Engineer: The target is a DUF7344 domain-containing protein from Haladaptatus, possibly a single domain of it. Its site is mostly helical, with both hydrophobic and charged side chains.

The target sequence is: MLPFEFRDSPDSSNLDSVFETFSDDQRRQLLCHLSESSDGTATVDELRDVLDGDSRRTETRLRHVHLPHLESLSLVEYDERSETVRYRETPLLEELLDCCFEHRTPQA

The starting design, a 67-residue minibinder, is: NKPIKDLTPAERARSRRFARRKFKILKKYGAGLSPKEFMKAAEKLMPMMKSMGDDYAALVFKELVAN

In silico complex, binder last:
């Protein structure tokens, strides 16, 4: 009777934080790319290219804002040795991604 | 970010589907929240789709939450 596997935390702060994650377009793009990867992983270089390629500002934000944010919420795991990011699938995250990208126009 | 009055019927239908999907997620994962916490989460979820340029969806979502 305890469906706690869908509750990392019953507090609103965790739900608020996940919704806040999806308020940022770059973080939505990162999670979308990771979720579409065959093994749920991508290197930091691949993620930088997904966002804006060679921008110094993009790499700084990715390394110092986005990845720490995602890791602190356990949405991703980051391996510094291989510079590889791994997506941690959850039901909430998958439903949010389906919501955000079901209506996205593919890049042609 | 078209004005609401300029949306085609198809664009309005798509926006309503977006809003209904967001509301369904809010109800499913916010069911255990106090009314205050529920509204706070709803406010966070509402702008999630602003990058899609669909202000109509935000209005529909607010109507769903108010009901």
């Amino acid at each position: 009777m305890l469906p706690f596997e869908f509750r990392d935390s019953p507090d609103s702060s965790n739900l608020d934080s996940v919704f806040e994650t999806f308020s940022d377009d770059q973080r939505r793009q990162l999670l979308c790319h990771l979720s579409e990867s065959s093994d749920g992983t991508a290197t930091v270089d691949e993620l930088r290219d997904v966002l804006d390629g060679d921008s110094r500002r993009t790499e700084t934000r990715l390394r110092h804002v986005h990845l720490p944010h995602l890791e602190s919420l356990s949405l991703v795991e980051y391996d510094e040795r291989s510079e590889t990011v791994r997506y941690r699938e959850t039901p909430l995250l998958e439903e949010l991604l389906d919501c955000c990208f079901e209506h996205r126009t593919p890049q042609a | 970010n078209k004005p609401i009055k300029d949306l085609t019927p198809a664009e309005r239908a798509r926006s309503r589907r977006f809003a209904r999907r967001k509301f369904k997620i809010l109800k499913k994962y916010g069911a255990g929240l106090s009314p205050k916490e529920f509204m706070k989460a709803a406010e966070k979820l509402m702008p999630m789709m602003k990058s899609m340029g669909d202000d109509y969806a935000a209005l529909v979502f607010k109507e769903l939450v108010a009901n």

Analyst: The binder's first helix lies along the target from Leu92 to His103, while its second covers the area around target Phe19 and Phe22. All structures and changes in binding here are predictions, not measurements.

Engineer: The first trial gives the binder methionine in place of Arg14 and arginine in place of Tyr29. How does it fare?

Analyst: It ranks far worse than the start, which remains the working design. Arg14 hydrogen-bonds to the backbone of target His103, and Tyr29 rests against target Leu15 and Leu92. The variant has no reliable pose, but a charge between those leucines is plausibly costly.

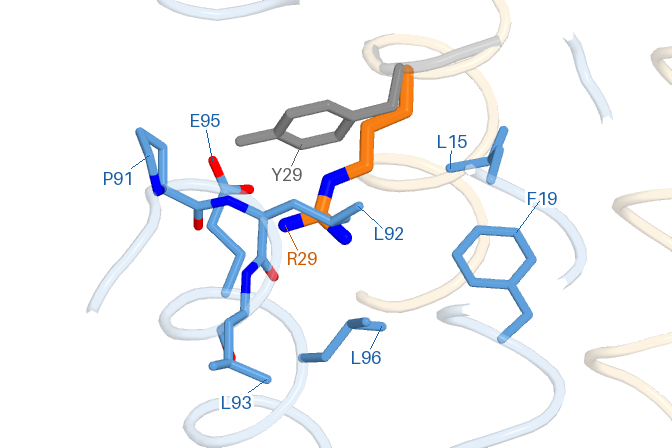
Arginine in place of Tyr29, overlaid on the earlier pose near target Leu15, Leu92 and Glu95, with the old side chain gray, the new one orange and target residues blue. Each close-up shows one of several predicted models, with close polar atoms joined by dashes; the text counts only contacts that most of the models share.

Engineer: What about arginine in place of Lys40 and phenylalanine in place of Met48, on the second helix?

Analyst: That ranks far better and becomes the working design. Arg40 adds a salt bridge to target Asp16. Phe48 meets target Phe22 and Cys100 as methionine does, though a rigid ring may fill that hydrophobic space more fully. Either mutation could supply the gain.

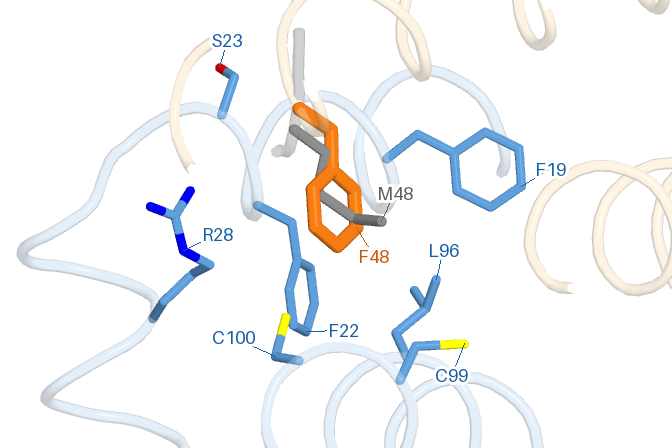
Phenylalanine in place of Met48, near target Phe22, Arg28 and Cys100.

Engineer: And isoleucine in place of Leu26, with phenylalanine in place of Leu45?

Analyst: The pair ranks far worse than the working design. Leu45 sits against target Phe19, which Leu26 only grazes. Different branching and a larger ring may crowd this spot, though the complex is too uncertain to show it.

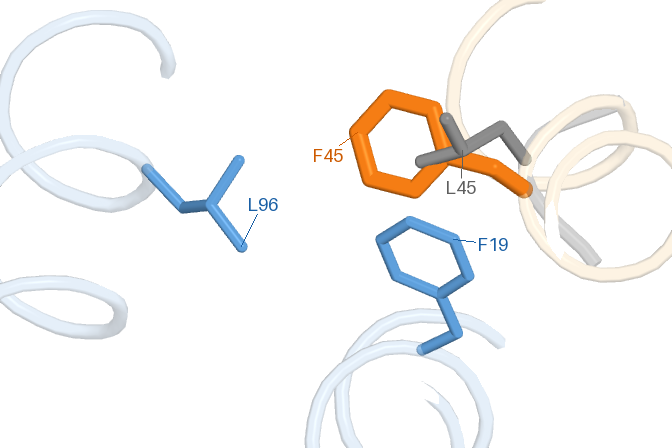
Phenylalanine in place of Leu45, beside target Phe19 and Leu96.

Engineer: How do valine in place of Tyr29 and histidine in place of Leu33 compare?

Analyst: They rank far worse, with no dependable pose. Tyr29 spans target Leu15 and Pro91 and hydrogen-bonds to target Glu95 and the Leu92 backbone. Valine lacks both its reach and its hydroxyl. Leu33, in the binder's loop, only brushes target Ser12 and Leu15.

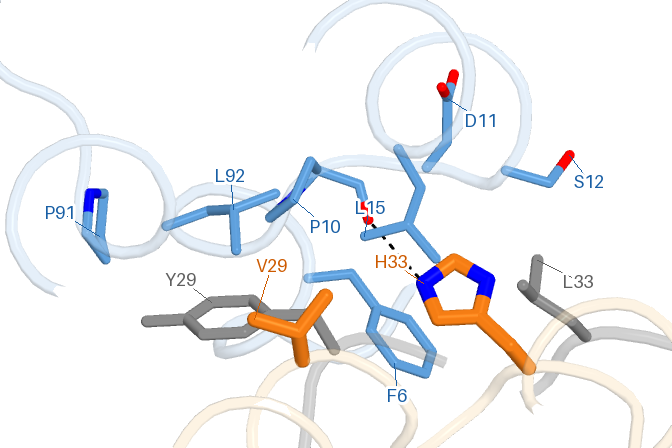
Valine in place of Tyr29 and histidine in place of Leu33, near target Ser12, Leu15 and Leu92.

Engineer: Suppose the first helix has methionine in place of Arg21 and lysine in place of Ile25.

Analyst: Then it ranks far worse, and its placement is unclear. Methionine cannot keep Arg21's salt bridge to target Glu102, and lysine would bring a charge to where Ile25 touches the target's hydrophobic Phe19 and Leu96.

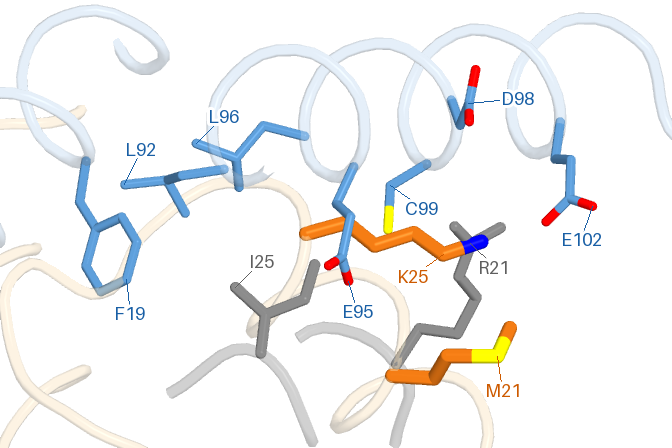
Lysine in place of Ile25 and methionine in place of Arg21, overlaid on the earlier pose near target Phe19, Leu96 and Glu102.

Engineer: What comes of methionine in place of Lys22 and serine in place of Asp54?

Analyst: The ranking is about level, so the working design stays. Met22 touches target Leu96 and Cys99 just as lysine does, suggesting the charge is dispensable. Ser54 gives up a hydrogen bond to target His103, but the backbone of binder Met52 gains one, perhaps compensating.

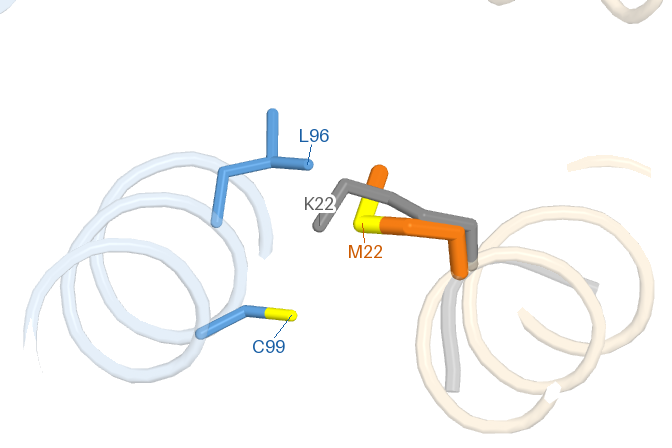
Methionine in place of Lys22, beside target Leu96 and Cys99.

Engineer: And tyrosine in place of Phe18, with serine in place of Gly32?

Analyst: This trial ranks far worse and yields no trustworthy pose. Phe18 lies against target Cys99 and His103, where an added hydroxyl may fit poorly. Gly32 has no lasting target contact, but may allow a turn in the binder's loop that serine resists.

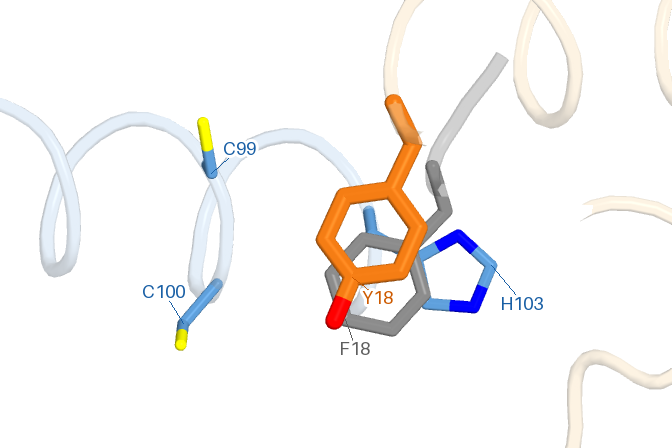
Tyrosine in place of Phe18, near target Cys99, Cys100 and His103.

Engineer: How about methionine in place of Phe48 and aspartate in place of Ser51?

Analyst: Those rank far worse. Met48 still reaches target Phe22 and Cys100, without the ring. Ser51 hydrogen-bonds to target Arg28 and the Ser23 backbone. Aspartate forms a salt bridge with that arginine but also approaches target Asp25, so repulsion may offset the attraction.

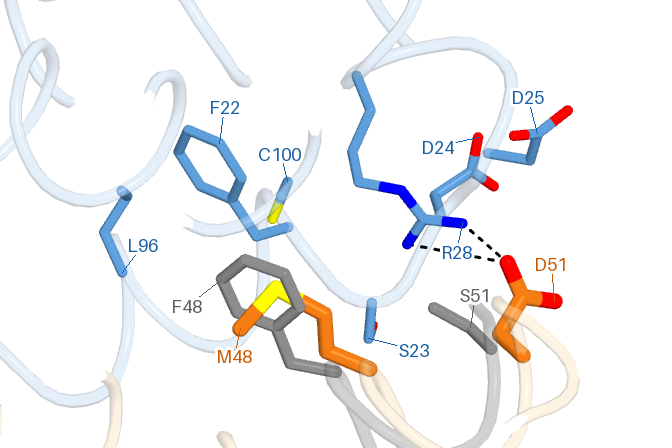
Methionine in place of Phe48 and aspartate in place of Ser51, near target Phe22, Asp25 and Arg28.

Engineer: What happens with serine in place of Phe18 and leucine in place of Lys28?

Analyst: The design ranks far worse. Its new contacts are uncertain, but serine is probably too small to cover target Cys99 and His103, and leucine cannot reproduce Lys28's salt bridge with target Glu95.

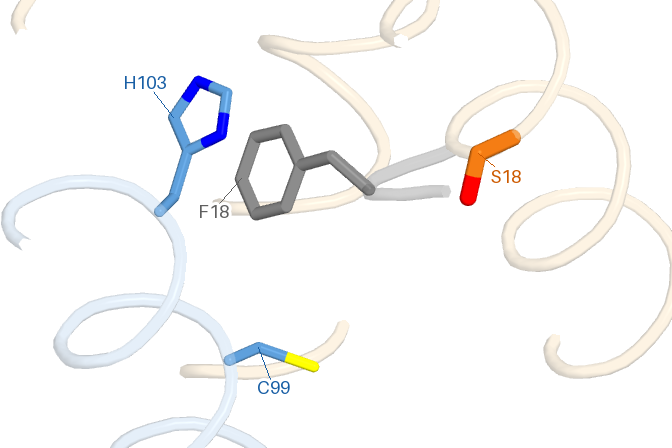
Serine in place of Phe18, overlaid on the earlier pose beside target Cys99 and His103.

Engineer: And methionine in place of Phe48, with glutamate in place of Lys50?

Analyst: It ranks far worse. Met48 contacts target Phe22, Arg28 and Cys100, while binder Ser51 loses its hold on target Ser23. Neither residue at binder position 50 steadily touches the target, which points toward the missing ring, although the charge reversal could also matter.

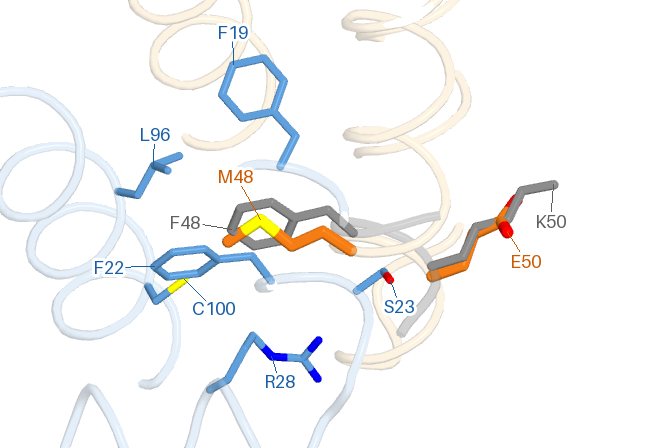
Methionine in place of Phe48 and glutamate in place of Lys50, with target Phe22, Ser23 and Cys100.

Engineer: Where does tyrosine in place of Arg21, with phenylalanine in place of Tyr29, land?

Analyst: Far worse in the ranking, and without a settled pose. Phenylalanine keeps Tyr29's ring but has no hydroxyl for hydrogen bonding near target Leu92 and Glu95. Arg21's charge, which pairs with target Glu102, goes too, so the blame cannot be divided.

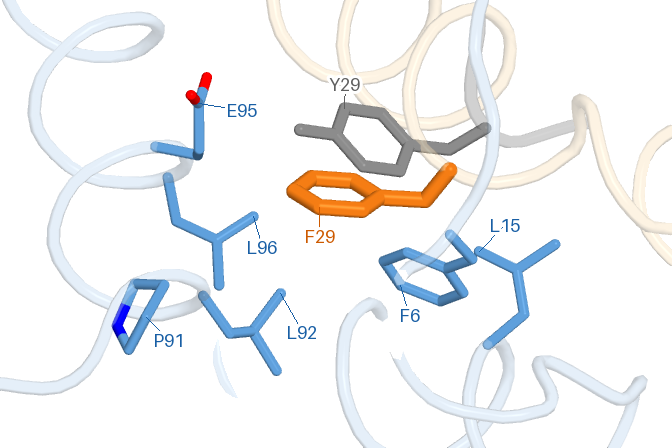
Phenylalanine in place of Tyr29, near target Leu15, Leu92 and Glu95.

Engineer: What of tryptophan in place of Lys22 and valine in place of Ile25?

Analyst: That ranks worse. Trp22 adds contacts with target Phe19 and Cys100, but the shorter Val25 no longer reaches target Leu96. Binder Tyr29 also stops packing against target Glu95, and binder Ser51 leaves target Ser23. The bulky indole may unsettle the wider fit.

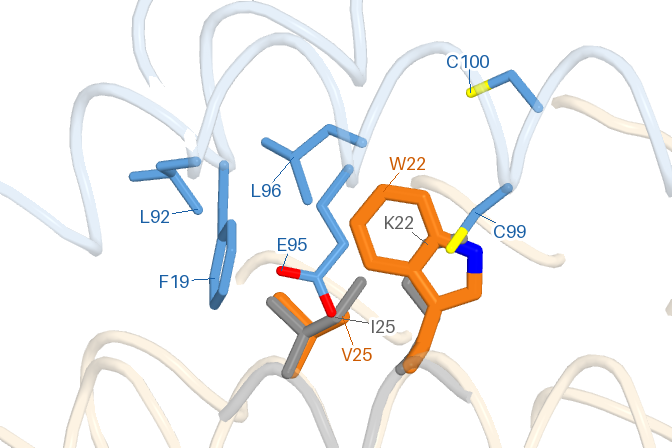
Valine in place of Ile25 and tryptophan in place of Lys22, near target Phe19, Leu96 and Cys100.

Engineer: And asparagine in place of Arg14, with isoleucine in place of Gly32?

Analyst: They rank far worse, leaving the binder's position unresolved. Asparagine may be too short to reach the backbone of target His103 as Arg14 does, and branched isoleucine could strain the binder's loop.

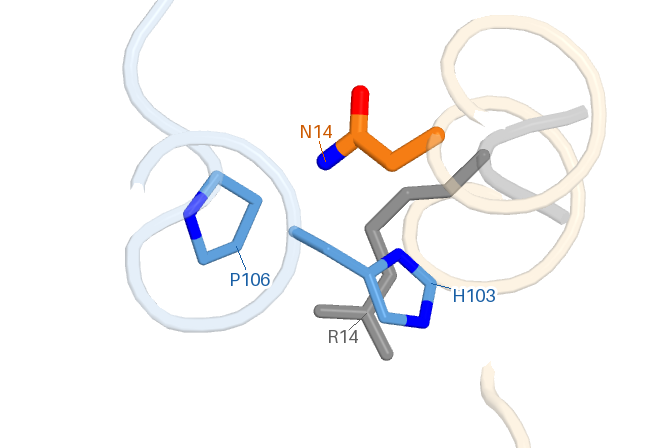
Asparagine in place of Arg14, overlaid on the earlier pose near target His103 and Pro106.

Engineer: How does histidine in place of Tyr29 do alongside glutamine in place of Leu33?

Analyst: The combination ranks far worse. No convincing pose emerges, but both mutations put more polar side chains near target Leu15, and histidine's smaller ring may not span Tyr29's contacts with target Pro91, Leu92 and Glu95.

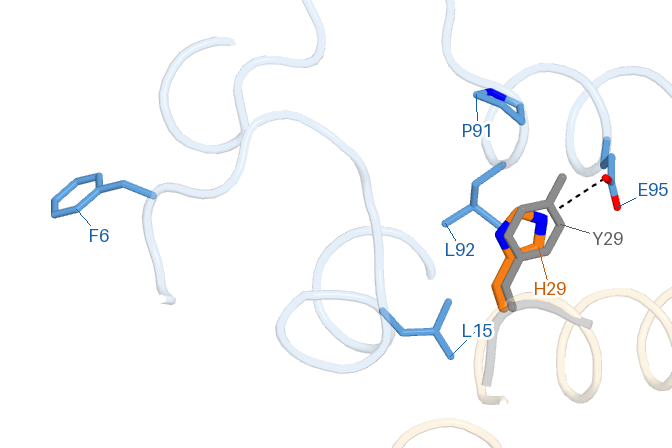
Histidine in place of Tyr29, near target Leu15, Pro91, Leu92 and Glu95.

Engineer: What about glycine in place of Lys22 and tyrosine in place of Phe23?

Analyst: This ranks better, and both mutations join the working design. Gly22 gives up lysine's contacts with target Leu96 and Cys99, and neither ring at binder position 23 steadily meets the target. Binder Arg21 gains a salt bridge to target Asp98, perhaps through a small shift, but the mutated residues' own contacts do not explain the gain.

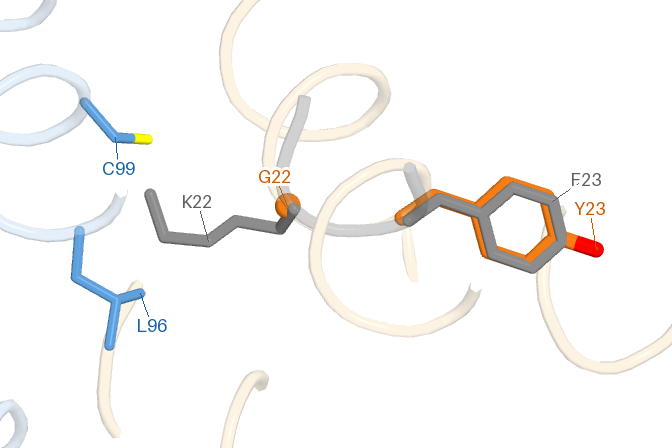
Glycine in place of Lys22 and tyrosine in place of Phe23, with target Leu96 and Cys99.

Engineer: And leucine in place of Phe48, with tryptophan in place of Met52?

Analyst: Against the new working design, it ranks far worse. Leu48 keeps target Phe22 but trades target Arg28 and Cys100 for Phe19 and Ser23. Trp52 gains target Phe22 and Cys99 while leaving His103. Binder Arg14 loses its hydrogen bond and Arg21 its new salt bridge, suggesting the repacking disturbs the first helix too.

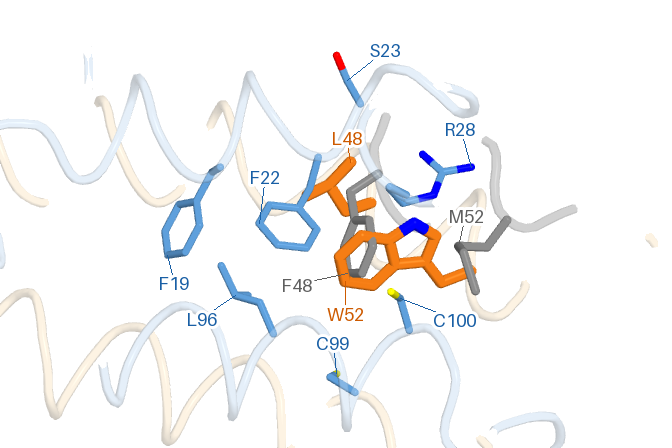
Tryptophan in place of Met52 and leucine in place of Phe48, near target Phe22, Arg28 and Cys100.

Engineer: What follows from serine in place of Phe18 and phenylalanine in place of Leu45?

Analyst: A far worse ranking. Ser18 loses target Cys99 and scarcely reaches His103, which binder Arg14 also lets go. Phe45 keeps target Phe19 and adds Leu96, but any benefit there seems too small to make up for it.

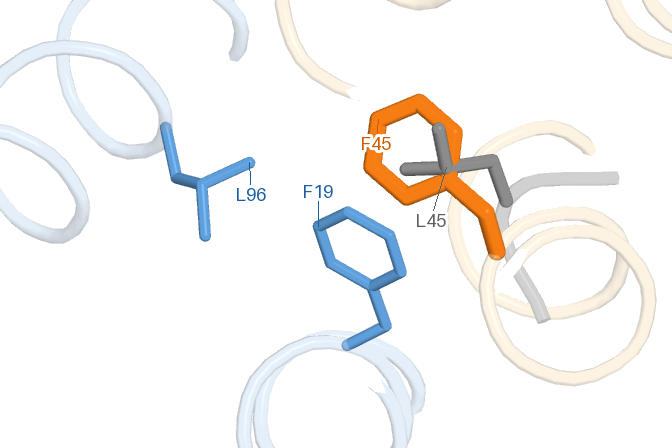
Phenylalanine in place of Leu45, with target Phe19 and Leu96.

Engineer: How about serine in place of Arg14 and valine in place of Tyr29?

Analyst: That pair ranks far worse. Ser14 only skims target His103, without the backbone hydrogen bond. Val29 retains target Leu15 alone, losing Pro91, Leu92 and Glu95. Shorter side chains appear to loosen both ends of the first helix's contact strip.

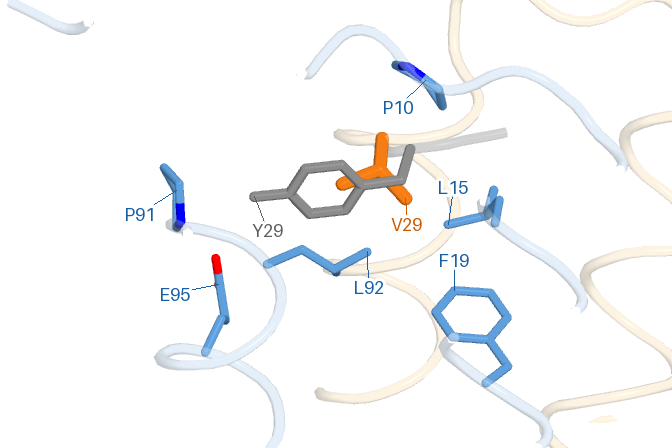
Valine in place of Tyr29, near target Leu15, Leu92 and Glu95.

Engineer: And arginine in place of Ile25, with tyrosine in place of Lys28?

Analyst: It ranks far worse, with no credible pose. Arginine would bring charge to the hydrophobic patch at target Phe19 and Leu96, while tyrosine cannot form Lys28's salt bridge with target Glu95.

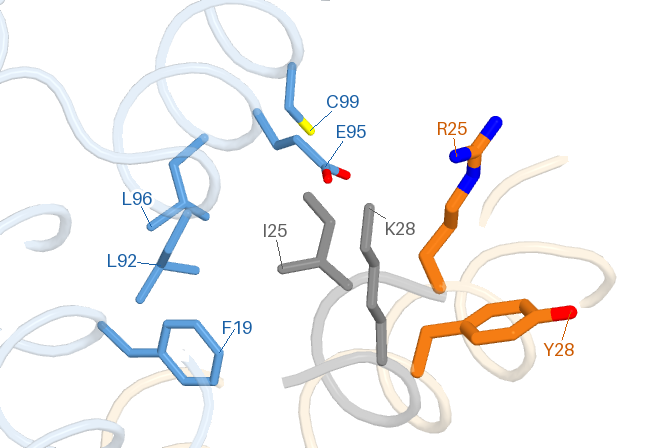
Arginine in place of Ile25 and tyrosine in place of Lys28, overlaid on the earlier pose near target Phe19, Glu95 and Leu96.

Engineer: Which design ranks best overall?

Analyst: The one with glycine in place of Lys22, tyrosine in place of Phe23, arginine in place of Lys40 and phenylalanine in place of Met48. It ranks far better than the start, and its interface is predicted with confidence.

Its sequence is: NKPIKDLTPAERARSRRFARRGYKILKKYGAGLSPKEFMRAAEKLMPFMKSMGDDYAALVFKELVAN

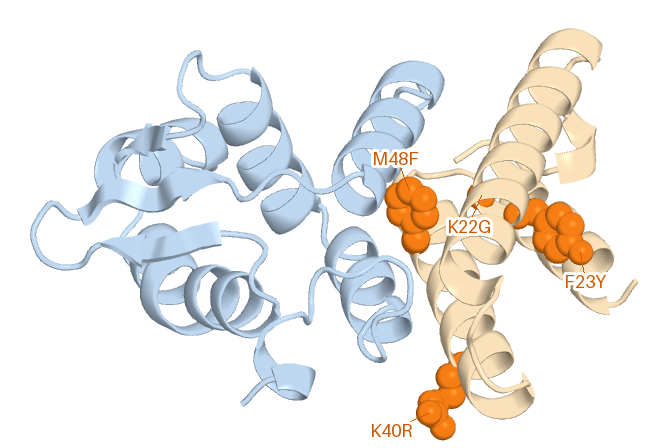
The whole final complex, with the target pale blue, the binder pale orange and side chains that differ from the start as orange spheres.

Engineer: So what does this target want from a binder?

Analyst: The mutations come in pairs, so individual roles are inferred. On the first helix, the predictions favor a long arginine at 14 and phenylalanine at 18 against target His103, hydrophobic isoleucine at 25 over target Phe19 and Leu96, and tyrosine at 29, offering both a ring and hydrogen bonds. On the second, they favor leucine at 45 against target Phe19, phenylalanine at 48 by target Phe22 and Cys100, a small, neutral serine at 51 and flexible methionine at 52.

Around that core, they favor positive side chains: binder Arg21, Lys28, Arg40 and Lys44 pair respectively with target Asp98 and Glu102, Glu95, Asp16, and Glu20. Binder position 22 appears to need no side chain. The predictions disfavor designs that put charge at binder positions 25 or 29, place an acid near target Asp25, shorten binder residues 14, 18 or 29, drop the ring at 48, or add bulk at 45 or 52.